# Antibody replacements against a Herbaspirillum anti-anti-sigma factor

The target is the anti-anti-sigma regulatory factor (antagonist of anti-sigma factor) from Herbaspirillum.

Target sequence: MPLTQSTRDGHLRLLVNGGFTIFQAAEYKPQLLGVIDNADEMLEMDLSGVDEIDTTGLQLLLLMKREAALQYKQLFFNGISPAVQNVIDMLHLQGTFDIQPSIQGLA

Starting antibody Fv, numbered sequentially along each chain: VH: QVQLVQSGAEVKKPGASVKVSCKASGYNVDMRYIHWVRQAPGQGLEWMGRIDTKKGTAKYAPRLQDRVTMTRDTSTSTVYMELSSLRSEDTAVYYCARPGLPTVTVDLGLPYWGQGTTVTVSS VL: DVVMTQSPLSLPVTLGQPASISCKSSQSLLHRNGYNYLNWFQQRPGQSPRRLIYKASNRDSGVPDRFSGSGSGTDFTLKISRVEAEDVGVYYCMQSVQYPRTFGQGTRLEIK

Folding the sequences together gives this model.
Amino acid sequence: MPLTQSTRDGHLRLLVNGGFTIFQAAEYKPQLLGVIDNADEMLEMDLSGVDEIDTTGLQLLLLMKREAALQYKQLFFNGISPAVQNVIDMLHLQGTFDIQPSIQGLA
Amino acid sequence: QVQLVQSGAEVKKPGASVKVSCKASGYNVDMRYIHWVRQAPGQGLEWMGRIDTKKGTAKYAPRLQDRVTMTRDTSTSTVYMELSSLRSEDTAVYYCARPGLPTVTVDLGLPYWGQGTTVTVSS
Amino acid sequence: DVVMTQSPLSLPVTLGQPASISCKSSQSLLHRNGYNYLNWFQQRPGQSPRRLIYKASNRDSGVPDRFSGSGSGTDFTLKISRVEAEDVGVYYCMQSVQYPRTFGQGTRLEIK
Repeated sequence: MPLTQSTRDGHLRLLVNGGFTIFQAAEYKPQLLGVIDNADEMLEMDLSGVDEIDTTGLQLLLLMKREAALQYKQLFFNGISPAVQNVIDMLHLQGTFDIQPSIQGLA
Repeated sequence: QVQLVQSGAEVKKPGASVKVSCKASGYNVDMRYIHWVRQAPGQGLEWMGRIDTKKGTAKYAPRLQDRVTMTRDTSTSTVYMELSSLRSEDTAVYYCARPGLPTVTVDLGLPYWGQGTTVTVSS
Repeated sequence: DVVMTQSPLSLPVTLGQPASISCKSSQSLLHRNGYNYLNWFQQRPGQSPRRLIYKASNRDSGVPDRFSGSGSGTDFTLKISRVEAEDVGVYYCMQSVQYPRTFGQGTRLEIK
């Protein structure tokens, strides 16, 4: 339920629901690395269900991007919750995650 | 920097098999995916397949899947493409190719190519 | 399979003049991640293919800026702003959005 795998358009898709913080990091990290290993050239992450994220969660997302790249796999994000958007905007990491700043962040 | 070095030219008779090697050399580069592309004389490029060198599994072009096998030897950083039941139409230059190094983003293209291996199938 | 159709197949060009090569795909190459997975290659006589462009419009390292790629979805273009003698060869588009990877037929560029 918190981490749900599926296939969409022939590529592995991971849906994240609930918290993505220091409280989930140790449990989630090996699962997420395993998902990258199993992906075939592309991995979609849907973060629309993330209701809380902290800097530990963000660091885990960055680790996933780096690990996927090292394995020649495109990790992309389809669906960004307001919680995730706010942290990315606050840290000016929109380019790193290939997303546009929120309209509120442009102010 | 990273070079893909292929085995030498081969001359084969119809019905035989050929096994072409492709070895990565250069600075400590992990070869995850290796693709094979062939080009008959005066013709265009035909994608044959791709091997995942970590898992040892491959995807093949449907037109060739019954005759092509791709394998790897992780201890020597070498990939092999074997084409069986050779016909004169299999006369071609066979290239191995790989994805770009991960710098900023993964592009799923093929920036690195081997020098090519000429396979001639004649009676 | 995604069919890639190039035009023209033969392209005689005067040195210093622009050249344009069209590539059309039977299916959209625009992935829902926002990228067009279309590649352009140059093959000089007797050589292995050399990638020029990836993701429709990104020049590879060491490729002169007279080469540019554009397009989205099913229609793509490679342009050479000023053809030089070293540009003689065959140009191929390739889609990398799905397997099997597929190439266009090639466009032979020649100096007339």

All structures and effects on binding described here are computed, so they are presumably sensible estimates, but none has been measured.

## Step 1: heavy R32E + light R32K + light R101Y

Together, these replacements are predicted to be severely damaging. In the parent sequence, heavy R32 hydrogen-bonds to target Q71, light R32 forms salt bridges with target D9 and E44, and light R101 forms another with target E41. The variant cannot be placed reliably on the target. Poorer pairing with the acidic residues is a plausible cause, although no single replacement can be blamed.

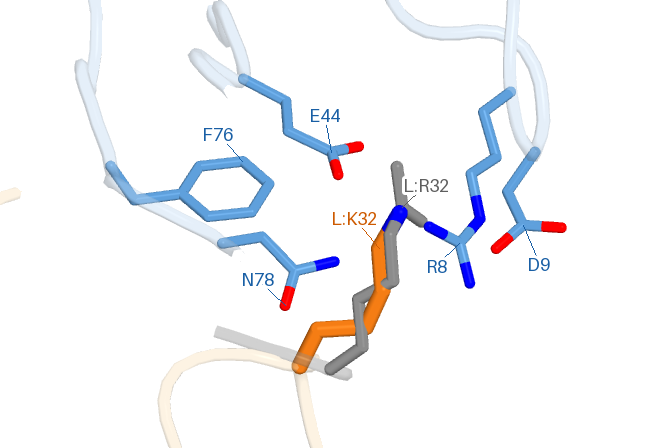
Light R32K, overlaid on the parent pose near target R8, D9, E44 and F76, with the old side chain gray, the new one orange and target residues blue. These views use one predicted model apiece and draw its polar contacts as dashes; the description keeps to bonds found in a majority of the models.

## Step 2: heavy Y33L + heavy P99N + light H31M + light Y35H

Predicted binding is essentially unchanged by this set, and the parent sequence stays. Heavy L33 and N99 rest against target Y72 as their predecessors do, and light M31 preserves the packing on target M42 and F76. Light position 35 remains peripheral. Heavy P102 loses target L70 and light R32 stops packing on target R8, but keeping Y72, M42 and F76 covered may explain the tolerance.

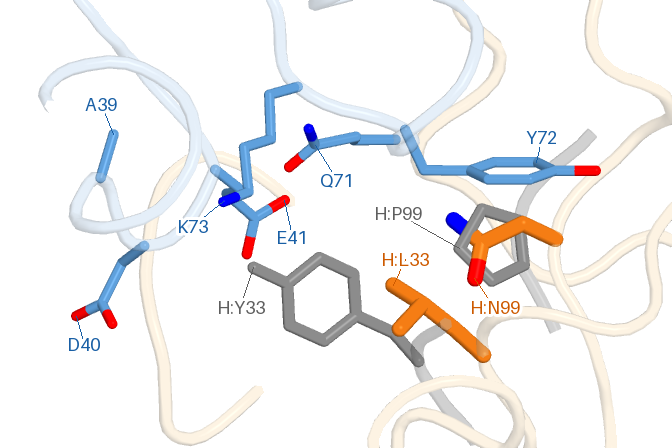
Heavy Y33L + heavy P99N beside target D40, E41 and Y72.

## Step 3: heavy K55S + heavy P99L + light R32S + light R101N

This combination is a much poorer predicted binder. It removes three positive side chains: heavy K55, which hydrogen-bonds to the backbone of target D37, and the light arginines that pair with target D9, E44 and E41. It also alters heavy P99, next to target Y72. No dependable binding geometry emerges, perhaps because short, neutral side chains cannot complement so acidic a surface.

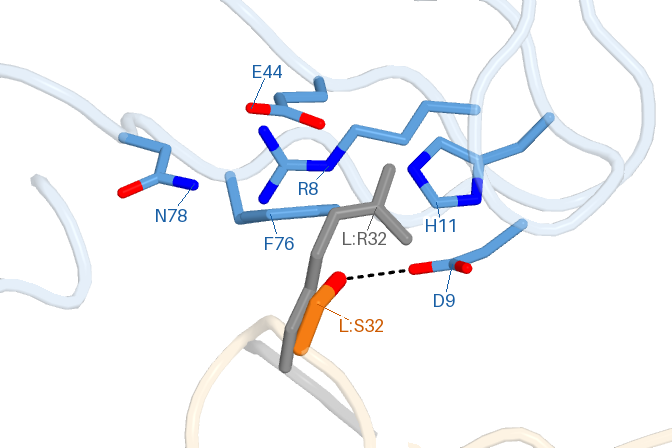
Light R32S with target R8, D9, E44 and F76.

## Step 4: heavy R32Y + heavy Y33I + heavy P102V + light Y37I

With these replacements, predicted binding is reduced. In the parent sequence, heavy R32, Y33 and P102 all lie against target Y72, while light Y37 meets target M42. Reshaping so much of the enclosure around one ring may spoil its fit, but the variant's placement is too uncertain to reveal its contacts.

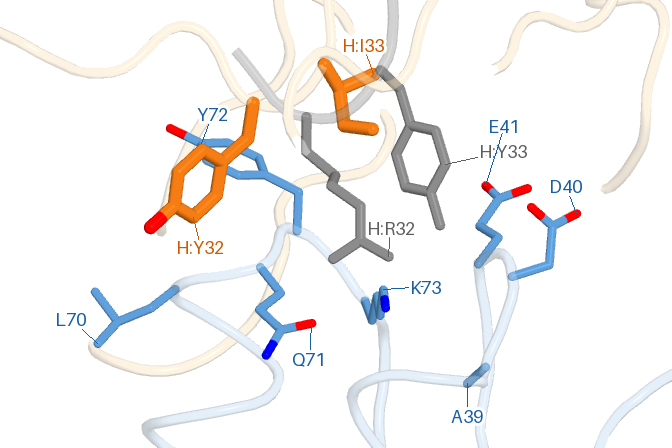
Heavy R32Y + heavy Y33I near target E41, Q71, Y72 and K73.

## Step 5: heavy V104I

Heavy V104I is predicted to be tolerated, without clear benefit, and is not adopted here. The valine has no persistent target contact, and isoleucine, one carbon larger, only grazes target K65 and A69. So marginal a contact is consistent with the neutral outcome.

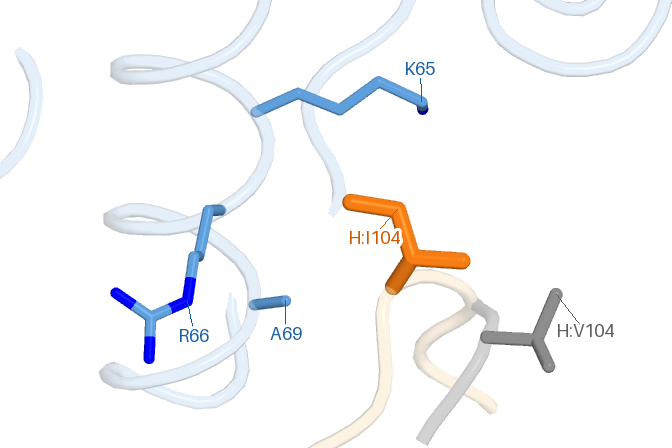
Heavy V104I beside target K65, R66 and A69.

## Step 6: heavy Y33E + heavy R50F + heavy P102A

Predicted binding is sharply reduced in this variant. Heavy R50 originally forms a salt bridge with target D40, heavy Y33 contacts target Y72, and heavy P102 contacts target L70 and Y72. The new complex cannot be modelled with confidence. Removing a positive charge while adding a negative one near target D40 and E41 could cause repulsion, and alanine offers less packing surface than proline.

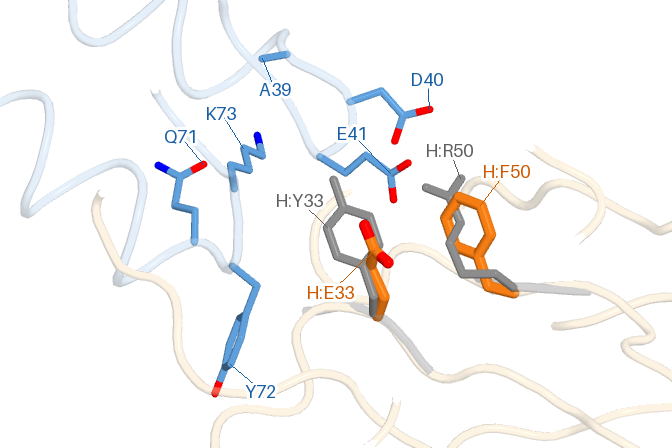
Heavy Y33E + heavy R50F, overlaid on the parent pose near target D40, E41 and Y72.

## Step 7: light N33S

Light N33S is predicted to be advantageous and enters the parent sequence. Asparagine and serine both sit against target F76, so the contacts do not explain the gain. The smaller side chain may simply fit more easily beside the ring.

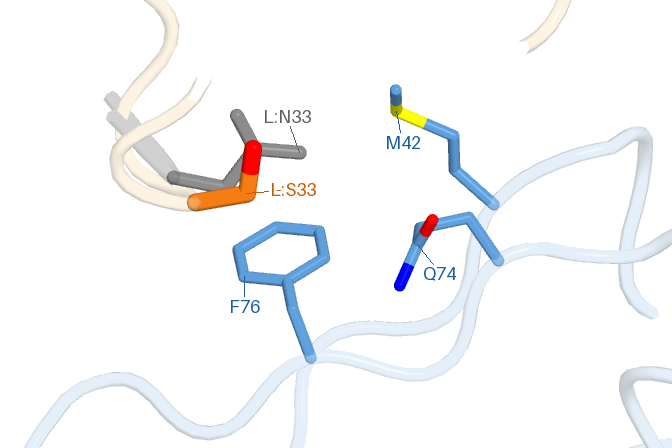
Light N33S with target M42, Q74 and F76.

## Step 8: heavy V104I + heavy T105D + heavy P111H + light Y35N

This variant is a better predicted binder, and all four replacements are carried forward. Heavy I104 now packs against target K65, which valine only brushes, while heavy positions 105 and 111 have no lasting target contact before or after. Light Y35N gives up a hydrogen bond to target D98 and leaves a faint contact with target Q74.

Elsewhere, light K55 gains a hydrogen bond to target Q74, and heavy P99 ceases to pack on target Y72. Since heavy V104I alone is neutral in step 5, the gain probably involves its companions or the altered background.

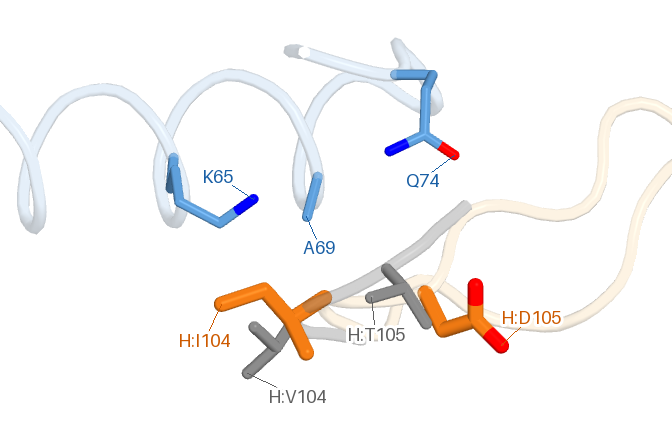
Heavy V104I + heavy T105D with target K65, A69 and Q74.

## Step 9: heavy T57K + heavy L101P + heavy G109S

These replacements improve predicted binding and join the parent sequence. Direct contacts give no explanation: heavy positions 57 and 109 still lack a stable target partner, heavy P101 skims target Y72 as leucine does, and light Y37 loosens from target M42. Proline and serine might restrain the CDR-H3 loop, and lysine might suit the acidic site from a distance, but neither idea is tested separately.

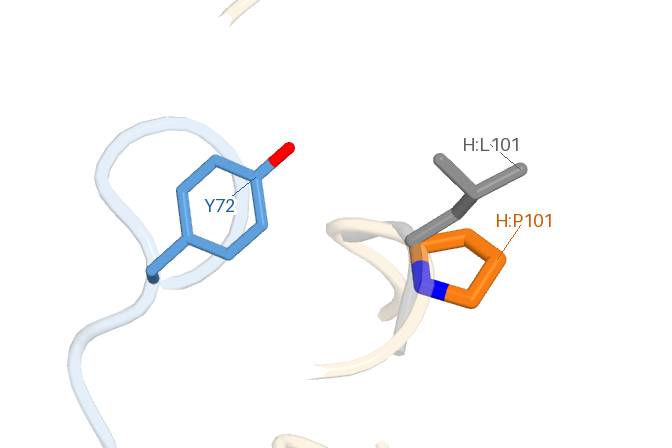
Heavy L101P beside target Y72.

## Step 10: light Y37I

On its own, light Y37I is predicted to be highly damaging. The tyrosine makes only glancing contact with target M42 and Q74, and isoleucine has no consistent target contact. That small loss hardly accounts for the effect. The aromatic ring may instead support neighboring binder loops in a way that a shorter, branched side chain cannot.

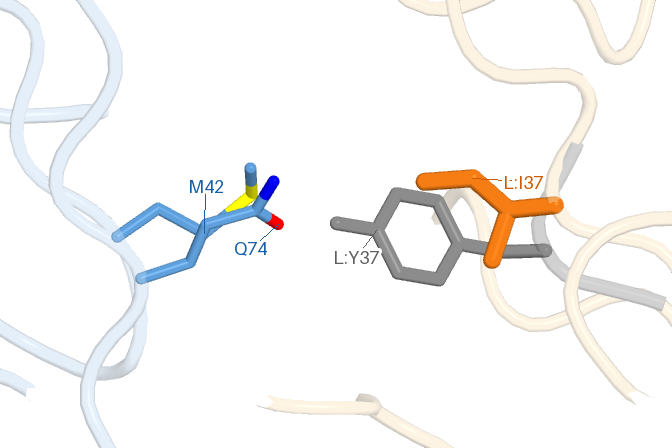
Light Y37I near target M42 and Q74.

## Step 11: heavy Y33H

Heavy Y33H yields a far poorer predicted binder. In the current parent sequence, the tyrosine packs against target E41 and Y72 and hydrogen-bonds to the E41 backbone. Histidine retains only the Y72 contact. Heavy R50 also loses its salt bridge and packing with target E41, although light Y37 regains target M42.

The shorter ring probably cannot span both target residues. Leucine is tolerated here in step 2, but alongside other replacements and in a parent lacking this hydrogen bond, so the need for tyrosine may depend on context.

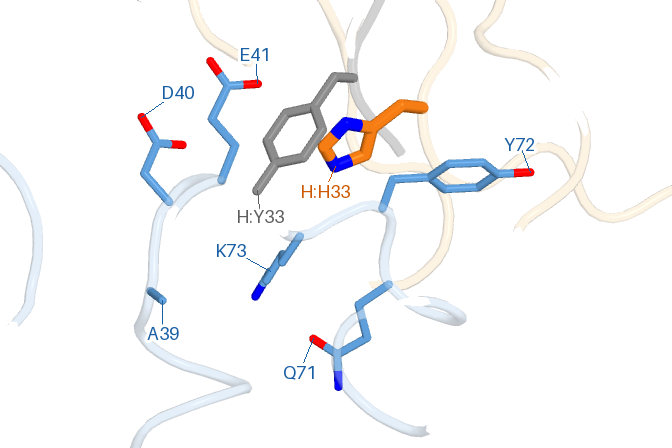
Heavy Y33H with target D40, E41 and Y72.

## Step 12: heavy R32G + heavy G100N + heavy L108Q + light Y37P

This set is predicted to be damaging. Heavy G32 retains little of arginine's packing on target Y72, and heavy position 100 stays marginal. Heavy Q108 exchanges leucine's packing on target E41 and M42 for a hydrogen bond to the target Y72 backbone. Light P37 has no regular target contact, and the bond from light K55 to target Q74 disappears. New packing by heavy D30 on target Y72 and heavy P102 on target A69 apparently fails to compensate. Given step 10, losing light Y37 may contribute.

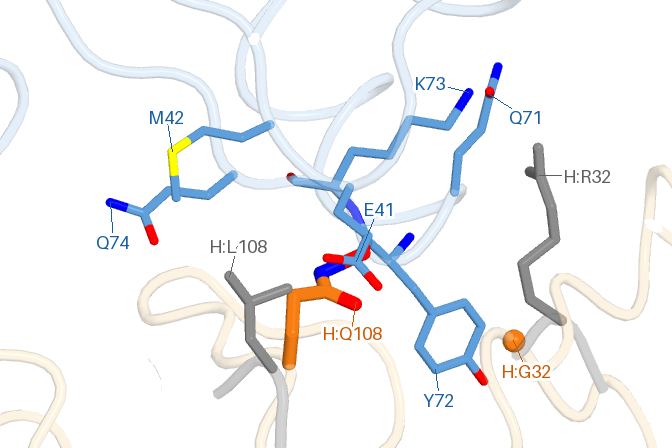
Heavy L108Q + heavy R32G among target E41, M42, Y72 and K73.

## Step 13: heavy G100H + heavy I104Q + light Y99H + light R101K

The result of these replacements is a poorer predicted binder. Heavy Q104 loses the packing on target K65, and light H99 loses tyrosine's hydrogen bond and packing with target E41. Light K101 keeps the salt bridge to E41, and heavy H100, like glycine, scarcely reaches target Y72. Heavy K55 also loses its bond to the target D37 backbone. These losses seem to outweigh new hydrogen bonds from heavy R32 to target Q71 and from light Y37 to target Q74.

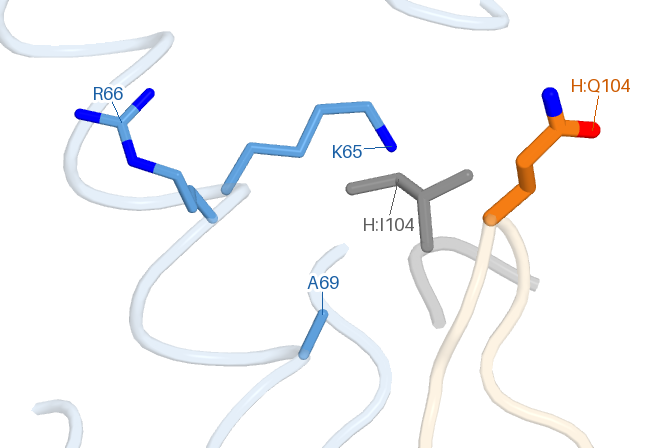
Heavy I104Q beside target K65, R66 and A69.

## Step 14: heavy D30N + heavy R98Y + light R32E

Predicted binding is greatly reduced by this combination. In the parent sequence, heavy D30 is peripheral, whereas heavy R98 both hydrogen-bonds to and packs against target Y72. Light R32E puts a negative charge where arginine pairs with target D9 and E44. Repulsion there and a disrupted hold on Y72 are both plausible, but the variant has no trustworthy modelled position from which to judge.

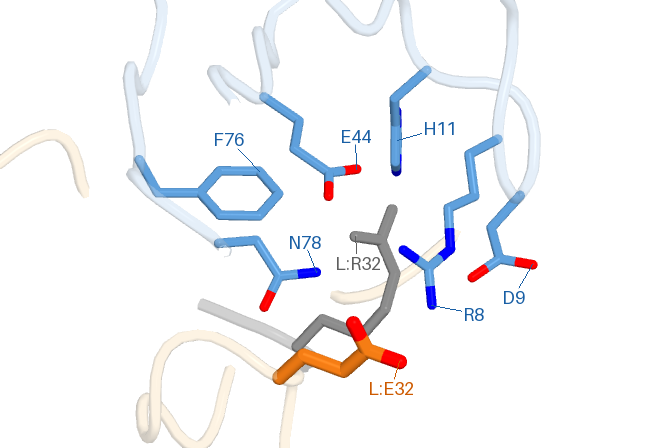
Light R32E, overlaid on the parent pose near target R8, D9, E44 and F76.

## The design with the replacements from steps 7, 8 and 9

The best design carries heavy T57K + L101P + V104I + T105D + G109S + P111H and light N33S + Y35N. It is a far better predicted binder than the starting antibody, and its interface is modelled with moderate confidence.

Final sequence: VH: QVQLVQSGAEVKKPGASVKVSCKASGYNVDMRYIHWVRQAPGQGLEWMGRIDTKKGKAKYAPRLQDRVTMTRDTSTSTVYMELSSLRSEDTAVYYCARPGPPTIDVDLSLHYWGQGTTVTVSS VL: DVVMTQSPLSLPVTLGQPASISCKSSQSLLHRSGNNYLNWFQQRPGQSPRRLIYKASNRDSGVPDRFSGSGSGTDFTLKISRVEAEDVGVYYCMQSVQYPRTFGQGTRLEIK

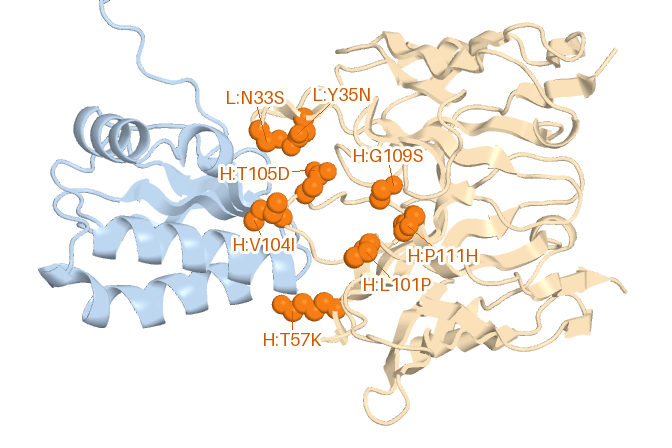
The whole final complex, with the target pale blue, the binder pale orange and side chains that differ from the start as orange spheres.

The predictions favor positive side chains facing the target's acids: heavy R50 and K59 at target D40, heavy R50 and light R101 at target E41, and light R32 at target D9 and E44. Tyrosines at heavy 33 and light 99 add hydrogen bonds to E41. They also favor enclosing target Y72 with heavy R32, Y33, R98, P102 and V106, placing aliphatic heavy L108 and I104 against target M42 and K65 respectively, and meeting target F76 with light H31 and a small serine at light 33.

Single replacements support heavy Y33, light S33 and light Y37, the last despite its slight contact; the other preferences are inferred from contacts and combined replacements. The predictions argue against neutralizing or reversing the salt-bridging charges, shortening the tyrosines that reach target E41 in the final interface, making the aliphatic contacts polar, and removing the aromatic ring at light 37.